The starting design was an 83-residue minibinder against subunit IIB of a PTS sugar transporter from Erysipelotrichaceae. It sat with its second and third helices against a patch of target helices and adjoining loops. Every structure and outcome described here was computed, and none was measured in the laboratory.

Target sequence: MNVLLVCSGGVSASIFMKKLKQMAEEKKIKFQLKACSLSSVTNTDILLLSPQVAYAKRQLQVYVEDEAHLIQINNFDYASLNTNNVLNEIMNIYTKDMGCK

Starting design: SVKEYIEFLRRLAKEASSEDARRLAKLQVGVLEEFEKDPDKDREDTKDKVLVNTEVIADNLGDSEMRQELMRRAAEFIKEVFN

Co-folded model of the target and the binder:
Amino acid sequence: MNVLLVCSGGVSASIFMKKLKQMAEEKKIKFQLKACSLSSVTNTDILLLSPQVAYAKRQLQVYVEDEAHLIQINNFDYASLNTNNVLNEIMNIYTKDMGCK
Amino acid sequence: SVKEYIEFLRRLAKEASSEDARRLAKLQVGVLEEFEKDPDKDREDTKDKVLVNTEVIADNLGDSEMRQELMRRAAEFIKEVFN
Repeated sequence: MNVLLVCSGGVSASIFMKKLKQMAEEKKIKFQLKACSLSSVTNTDILLLSPQVAYAKRQLQVYVEDEAHLIQINNFDYASLNTNNVLNEIMNIYTKDMGCK
Repeated sequence: SVKEYIEFLRRLAKEASSEDARRLAKLQVGVLEEFEKDPDKDREDTKDKVLVNTEVIADNLGDSEMRQELMRRAAEFIKEVFN
């Protein structure tokens, strides 16, 4: 499962990615997690939007199979590094949309 | 100092025109108050939260004098406390 974080750059995205990877390891969840700028977005299973790029949400829907696979991270979860909440949203989509039964 | 930075953030929490900026400033105050209770615990986590939260506050302040003051004070705080 490929997860791509779209961000405007800067130190915050690196920090958020680090924390999200740590939380996934803690829960023994395996997925491929990468970050990119708006101009470098590619097709992915799940697309995470940092608050700074939320304005581009509609334009980014073409990179996922379902609009529900695009997660907009709100200001407060991003700023507080609430990666557990974000990871729970990812896993909820994964379990519903993988068609496992 | 940590206390001077907290007092600045409390001013942001009362005076910023954006509700999100006010709420985010309150978040950072809480992080720093917990940090003051045990400055040696989770220092890197605290630094990470300050860095990310400050960027999000700045995004919600627009191009303002308050944003410029925040960026200056946060940079000084990080350098003095974590470097």

From the binder's second helix, Asp20, Arg23 and Leu24 gathered around the target's Asn75 and Phe76. The third helix ran from the target's Lys18 and Lys19, met by Asp45 and Asp48, across Ile15, Tyr78, Ala79 and Leu81, to Ser12 and Gln52. Each round edited the parent sequence, meaning the best design up to that point.

The first round put glutamine in place of Leu24 and glutamate in place of Asp59. The variant's predicted grip on the target was far looser than before. Leu24 had rested against the target's Asn75 and Phe76, and Asp59 had hydrogen-bonded to its Gln52. The variant could not be placed reliably, so any cost of making a greasy contact polar could not be separated from that of lengthening the acid.

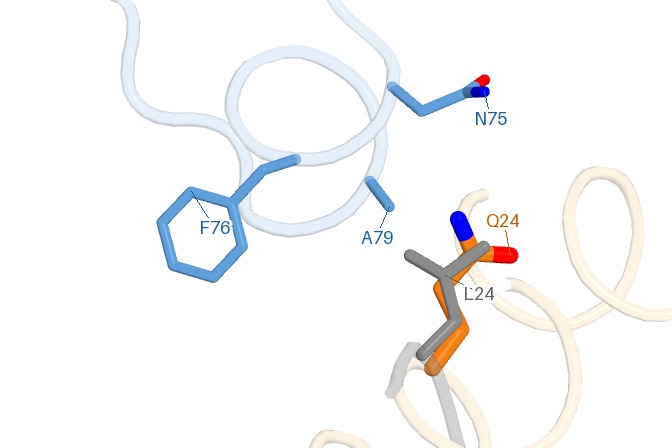
Glutamine (orange) in place of Leu24 (gray), with the target's Asn75, Phe76 and Ala79 (blue). In every panel, a dashed line is a polar contact in that particular model; the text follows the consensus of the predictions, so the two can differ.

Next came histidine in place of Arg23 and tyrosine in place of Leu24. Predicted affinity was sharply reduced. Both original side chains had leaned on the target's Phe76. Two rigid rings may have crowded that spot, but no dependable binding arrangement emerged to show it.

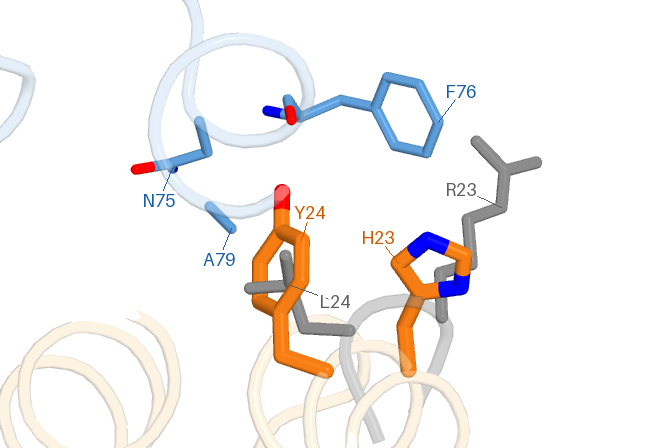
Tyrosine in place of Leu24 and histidine in place of Arg23, with the target's Asn75, Phe76 and Ala79.

With asparagine in place of Asp20 and isoleucine in place of Val50, the computed outcome was strongly negative for binding. Asp20 had hydrogen-bonded to the target's Asn75 and lain against Phe76, whereas asparagine only grazed Asn75. Position 50 made no lasting target contact in either form, though the larger isoleucine could have disturbed the binder internally.

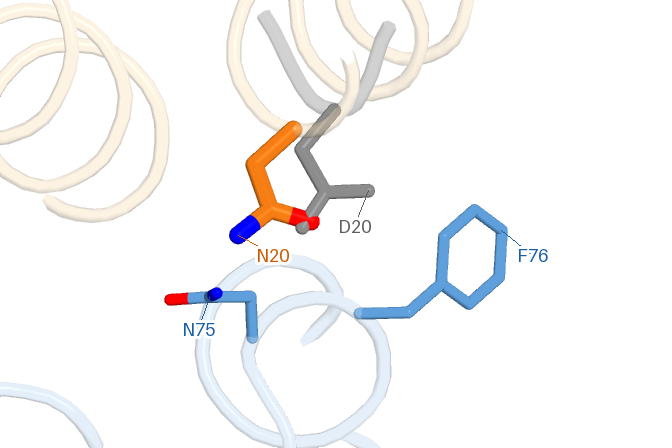
Asparagine in place of Asp20, with the target's Asn75 and Phe76.

Round four used isoleucine in place of Lys49 and arginine in place of Glu55. The modelled grip was much looser. Isoleucine kept the lysine's contact with the target's Leu81, but arginine gave up the hydrogen bond to Ser12 and merely brushed Ser8 and Ser12. The binder's Asp48 also lost the target's Lys19, and Asp20 came away from Phe76. Reversing the charge at 55 may have unsettled the wider interface.

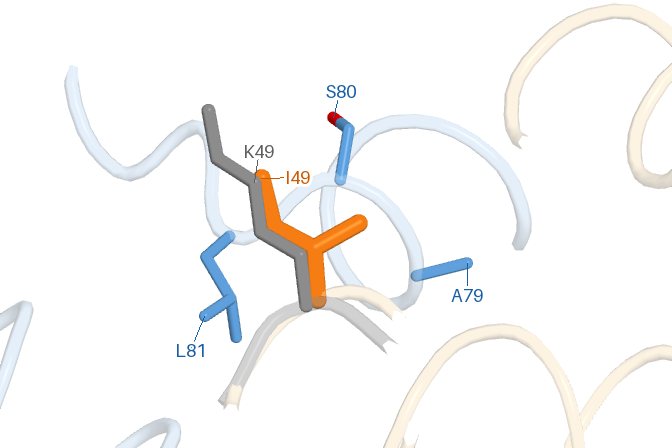
Isoleucine in place of Lys49, with the target's Ala79, Ser80 and Leu81.

Isoleucine in place of Arg23 and serine in place of Asn53 left predicted affinity about unchanged. Isoleucine took over the contact with the target's Phe76 and serine the one with Ala79, although the binder's Asp20 slipped off Phe76. The arginine's charge therefore seemed dispensable. The starting design remained the parent sequence.

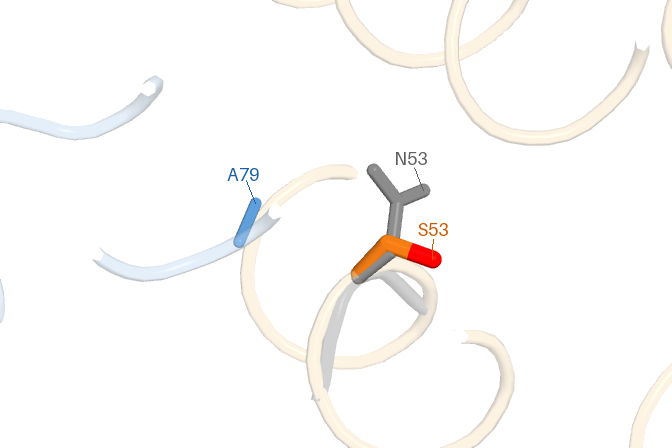
Serine in place of Asn53, with the target's Ala79.

The sixth round placed aspartate at 55, in place of Glu55, and phenylalanine in place of Asp59. Against the parent sequence, the computed result was positive for binding. The shorter acid kept the hydrogen bond to the target's Ser12 and also nestled against it. Phenylalanine traded a hydrogen bond to the target's Gln52 for packing against Pro51 and Gln52, plausibly because a flat ring covers a proline-containing loop well. Both edits were carried forward.

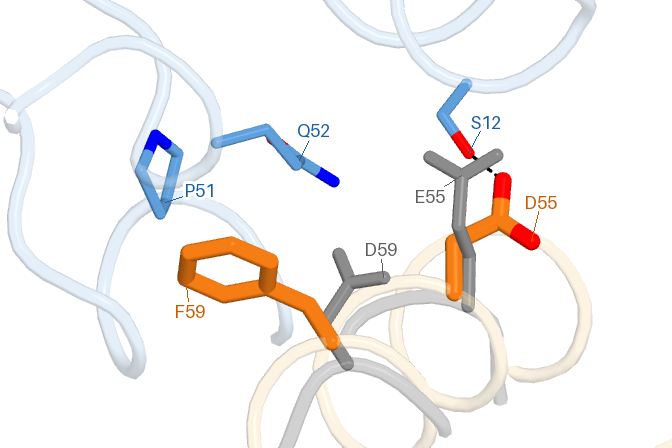
Aspartate in place of Glu55 and phenylalanine in place of Asp59, with the target's Ser12, Pro51 and Gln52.

With asparagine in place of Asp45 and glutamate in place of Asp48, the predicted grip was hardly tighter or looser than before. Position 45 lost its salt bridge to the target's Lys19. Glutamate at 48 no longer packed against Lys19, but still paired its charge with Lys18 and Lys19 and lay on Ile15. An acid at 48 was apparently enough for these lysines, and the parent sequence stayed as it was.

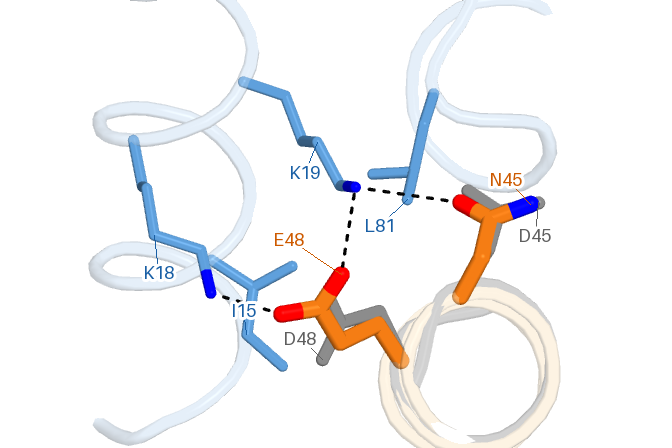
Glutamate in place of Asp48 and asparagine in place of Asp45, with the target's Ile15, Lys18, Lys19 and Leu81.

Round eight combined phenylalanine in place of Leu27 with asparagine in place of Asp45. Predicted affinity was reduced. The ring pressed against the target's Ser80, which leucine had scarcely reached, while the salt bridge from 45 to the target's Lys19 and the contact from Asp20 to its Phe76 disappeared. Since asparagine at 45 had been tolerated, the bulky ring was the likelier cause, though that tolerance had been seen only alongside glutamate at 48.

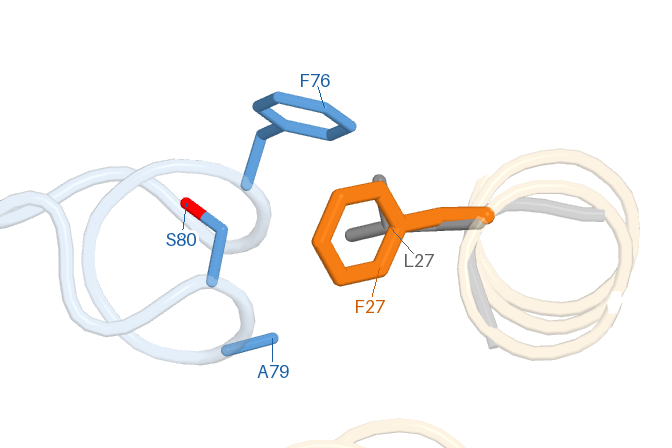
Phenylalanine in place of Leu27, with the target's Phe76, Ala79 and Ser80.

Isoleucine in place of Leu27 and tyrosine in place of Asp55 were computed to be negative for binding. Isoleucine found a contact with the target's Phe76. Tyrosine still lay against the target's Ser12 but did not hydrogen-bond to it, suggesting that covering this serine was a poor substitute for offering it a carboxylate.

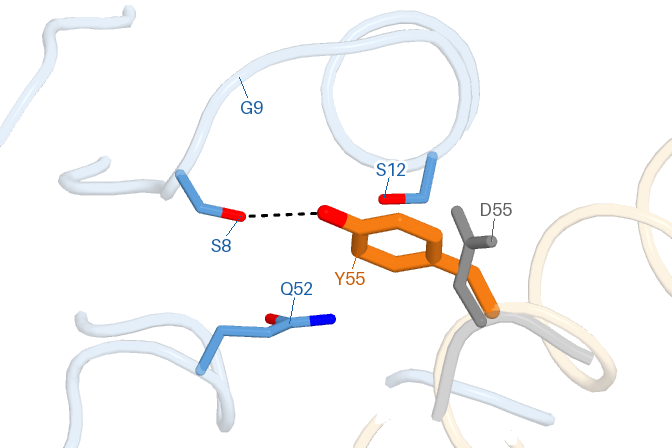
Tyrosine in place of Asp55, with the target's Ser8, Gly9, Ser12 and Gln52.

The tenth round introduced valine in place of Arg23 and alanine in place of Asp48. The expected grip was far looser. Valine still met the target's Phe76, much as isoleucine had. Alanine lost the salt bridges to the target's Lys18 and Lys19 and only skimmed Ile15 and Leu81, making the missing acid the more probable explanation.

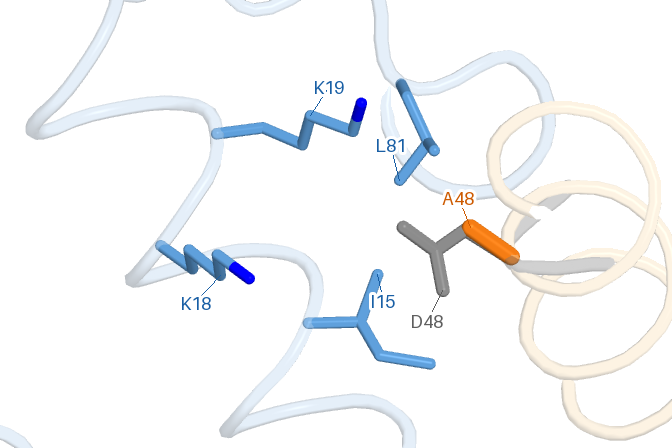
Alanine in place of Asp48, with the target's Ile15, Lys18, Lys19 and Leu81.

After proline in place of Asp20 and lysine in place of Leu27, modelled affinity fell. Proline dropped the hydrogen bond to the target's Asn75 and the contact with Phe76, and lysine stayed as marginal to the target's Ser80 as leucine had been. The binder's Val52 gained a contact with the target's Ala79, which apparently did not compensate.

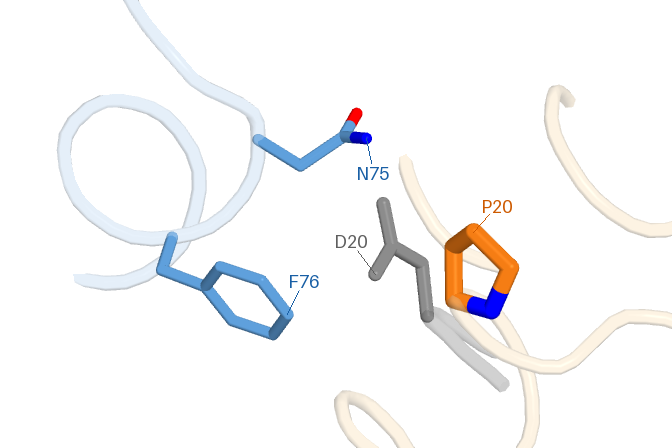
Proline in place of Asp20, with the target's Asn75 and Phe76.

Round twelve put serine in place of Asp20 and aspartate in place of Phe59. The computed outcome was heavily negative for binding. Serine made only glancing contact with the target's Asn75 and Phe76. Aspartate recovered the original hydrogen bond to the target's Gln52 but surrendered the ring's packing there and on Pro51, and the binder's Asp55 stopped packing against Ser12. This was consistent with a preference for the ring, although position 20 had also lost its contacts.

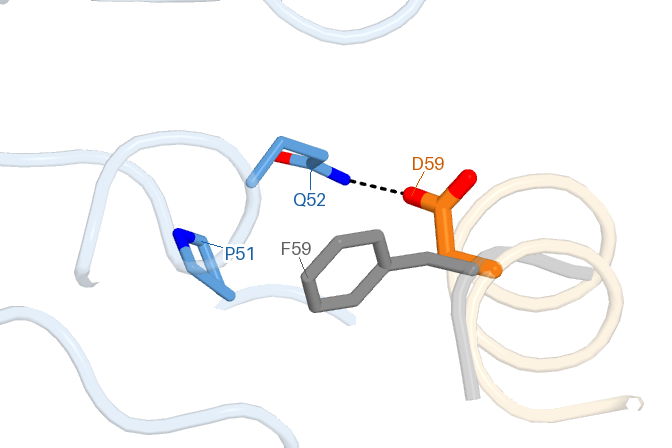
Aspartate in place of Phe59, with the target's Pro51 and Gln52.

With valine in place of Asp20 and glutamate in place of Asp55, the predicted grip was tighter than before. Valine lay against the target's Asn75 without hydrogen bonding, so that bond was evidently not essential. Unlike asparagine, proline and serine, it kept a solid contact there. Glutamate retained the Ser12 interactions and added hydrogen bonds to the target backbone at Val11 and Ser12, where the start of a helix can offer free amides to an acid. The starting design's glutamate had lacked these bonds, so its surroundings probably mattered. Although Phe59 lost touch with the target's Pro51, both edits entered the parent sequence.

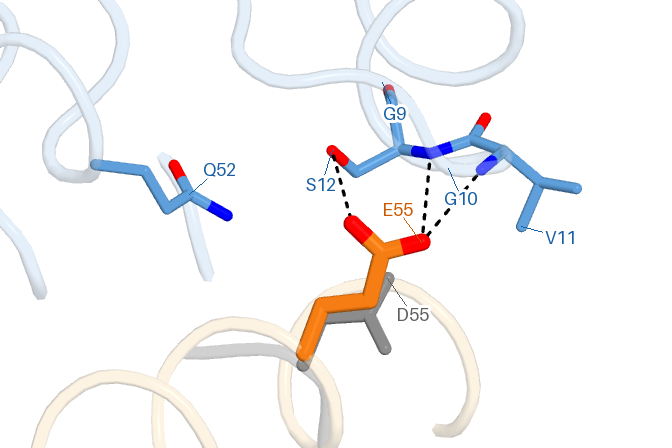
Glutamate in place of Asp55, with the target's Gly9, Gly10, Val11, Ser12 and Gln52.

Glutamate in place of Asp48 and phenylalanine in place of Leu51 followed, and predicted affinity was greatly reduced. Glutamate kept the salt bridges to the target's Lys18 and Lys19, but phenylalanine largely lost leucine's contact with Ile15, and Glu55 lost its backbone hydrogen bonds. New contacts from the binder's Val52 and Asn60 to the target's Ala79 and Asn75 did not offset this. Given the earlier tolerance of glutamate at 48, the ring may have displaced the helix.

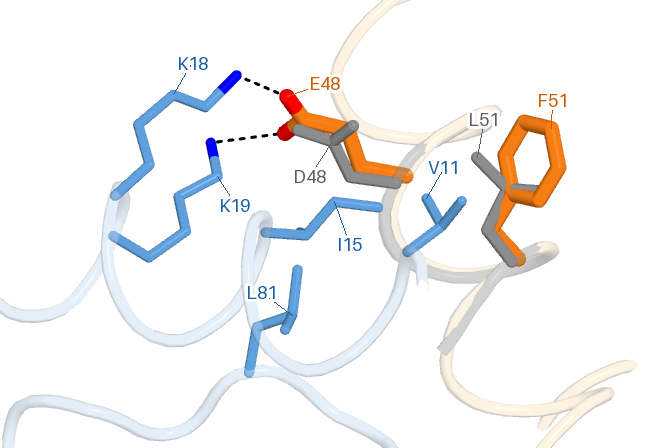
Glutamate in place of Asp48 and phenylalanine in place of Leu51, with the target's Val11, Ile15, Lys18, Lys19 and Leu81.

The fifteenth round set histidine in place of Arg23 and glutamine in place of Asp48. Compared with the parent sequence, the result was computed to be strongly negative. Histidine stayed on the target's Phe76. Glutamine stayed on its Ile15 and hydrogen-bonded to Lys19, but a neutral amide cannot form salt bridges. That again pointed to charge at 48, without clearing histidine.

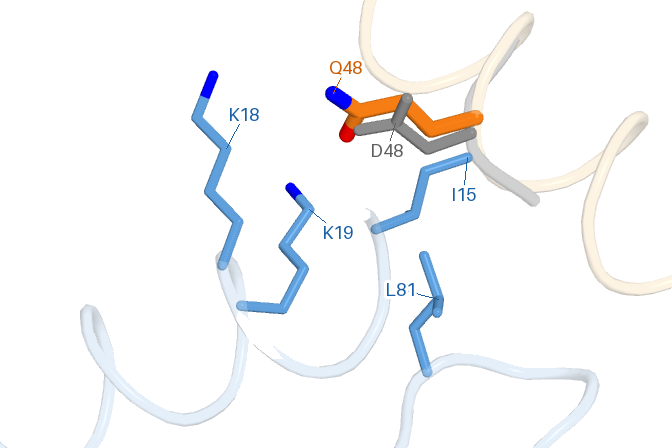
Glutamine in place of Asp48, with the target's Ile15, Lys18, Lys19 and Leu81.

Glycine in place of Lys49 and glutamine in place of Asn60 made the modelled grip much looser. Lys49 had rested on the target's Leu81, while Asn60 had hardly reached its Asn75. Glycine removes the side chain and tends to destabilize a helix, but with no trustworthy placement of the variant this remained conjecture.

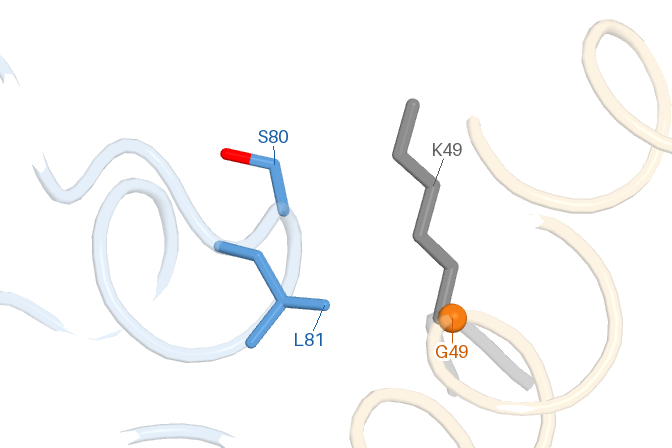
Glycine in place of Lys49, with the target's Ser80 and Leu81.

Round seventeen brought tyrosine in place of Leu24 and asparagine in place of Glu55. Expected affinity dropped steeply. The edits replaced a leucine on the target's Phe76 and the acid bonded to its Val11 and Ser12. As in the other rounds that changed Leu24, no convincing complex emerged, so the loss could not be pinned on the acid.

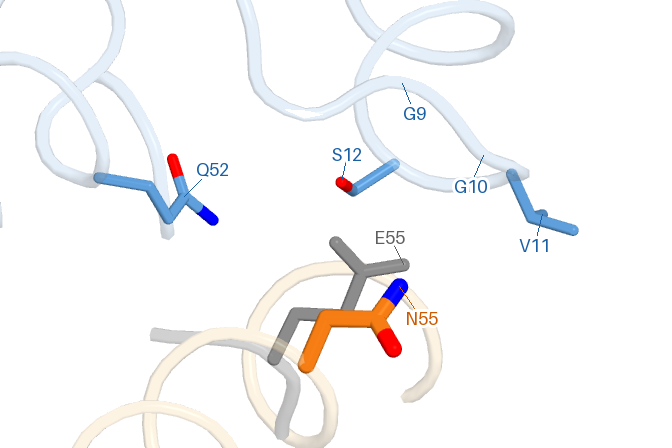
Asparagine in place of Glu55, with the target's Gly9, Gly10, Val11, Ser12 and Gln52.

Phenylalanine in place of Tyr5 and leucine in place of Ile57 gave a computed outcome that was positive for binding. Neither position, on the first and third helices respectively, held a steady target contact before or after. Elsewhere, the binder's Val20 gained the target's Phe76, and Asn60 formed a hydrogen bond to its Asn75. Altered packing within the binder may have adjusted the helices, but the contacts did not establish how. Both edits were kept.

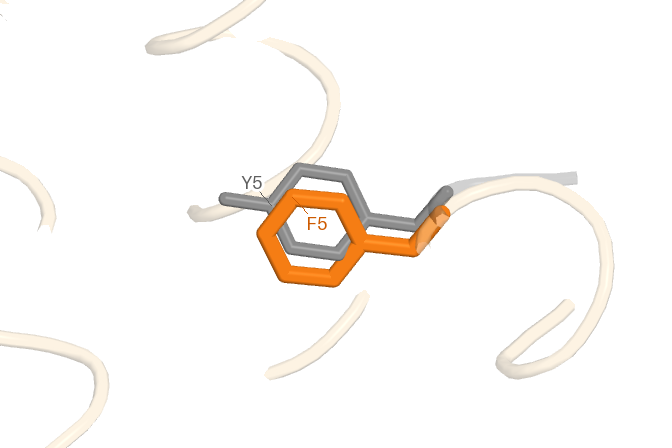
Phenylalanine in place of Tyr5, with no target residue near enough to be drawn.

Round nineteen put aspartate in place of Arg23 and phenylalanine in place of Asp48. The predicted grip was looser than before. Aspartate still met the target's Phe76, and phenylalanine lay on its Ile15 but forfeited the salt bridges to Lys18 and Lys19, the likely cost. The binder's Leu27 gained the target's Ala79, Val56 shifted from Ala79 to Pro51, and Val20 left Phe76.

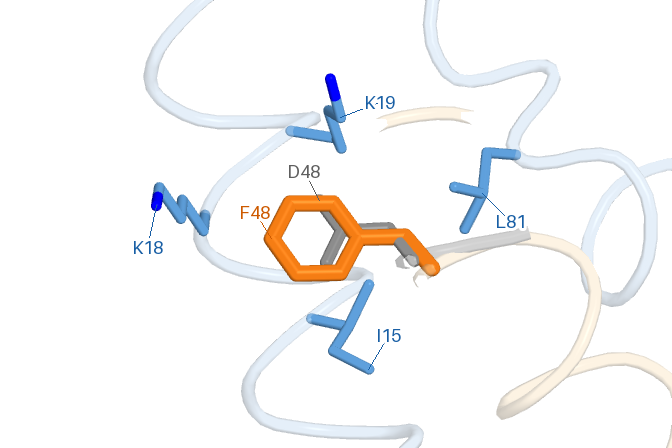
Phenylalanine in place of Asp48, with the target's Ile15, Lys18, Lys19 and Leu81.

The best design overall came from round eighteen. It was predicted to bind far better than the start, through a confidently modelled interface. It carried Phe5, Val20, Leu57 and Phe59, with position 55 back at its original glutamate.

Final design: SVKEFIEFLRRLAKEASSEVARRLAKLQVGVLEEFEKDPDKDREDTKDKVLVNTEVLAFNLGDSEMRQELMRRAAEFIKEVFN

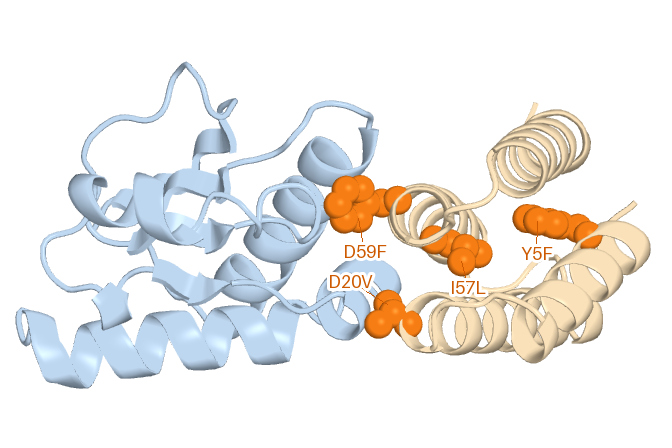
The whole final complex, with the target in pale blue, the binder in pale orange and side chains that differ from the start as orange spheres.

Because edits always came in pairs, the preferences of single positions remained inferences. The predictions favored acids at two points on the third helix: aspartate or possibly glutamate at 48, facing the target's Lys18 and Lys19, and a carboxylate at 55 for its Ser12, with glutamate also reaching the backbone there. Between them, Leu51 and Val52 covered the target's Ile15 and Lys49 its Leu81, while the unedited Val52 and Val56 both met its Tyr78. They also favored phenylalanine at 59 against the target's Gln52, and compact nonpolar side chains, Val20, Leu24 and Leu27, around its Phe76, with Val20 and Asn60 meeting Asn75. Positions 23, 45 and 53 seemed more forgiving, and edits within the binder's own framework appeared worth exploring. The predictions argued against removing the acid at 48 or 55, replacing Leu24 with glutamine or tyrosine, putting large rings at 27 or 51, and introducing glycine at 49 or proline at 20.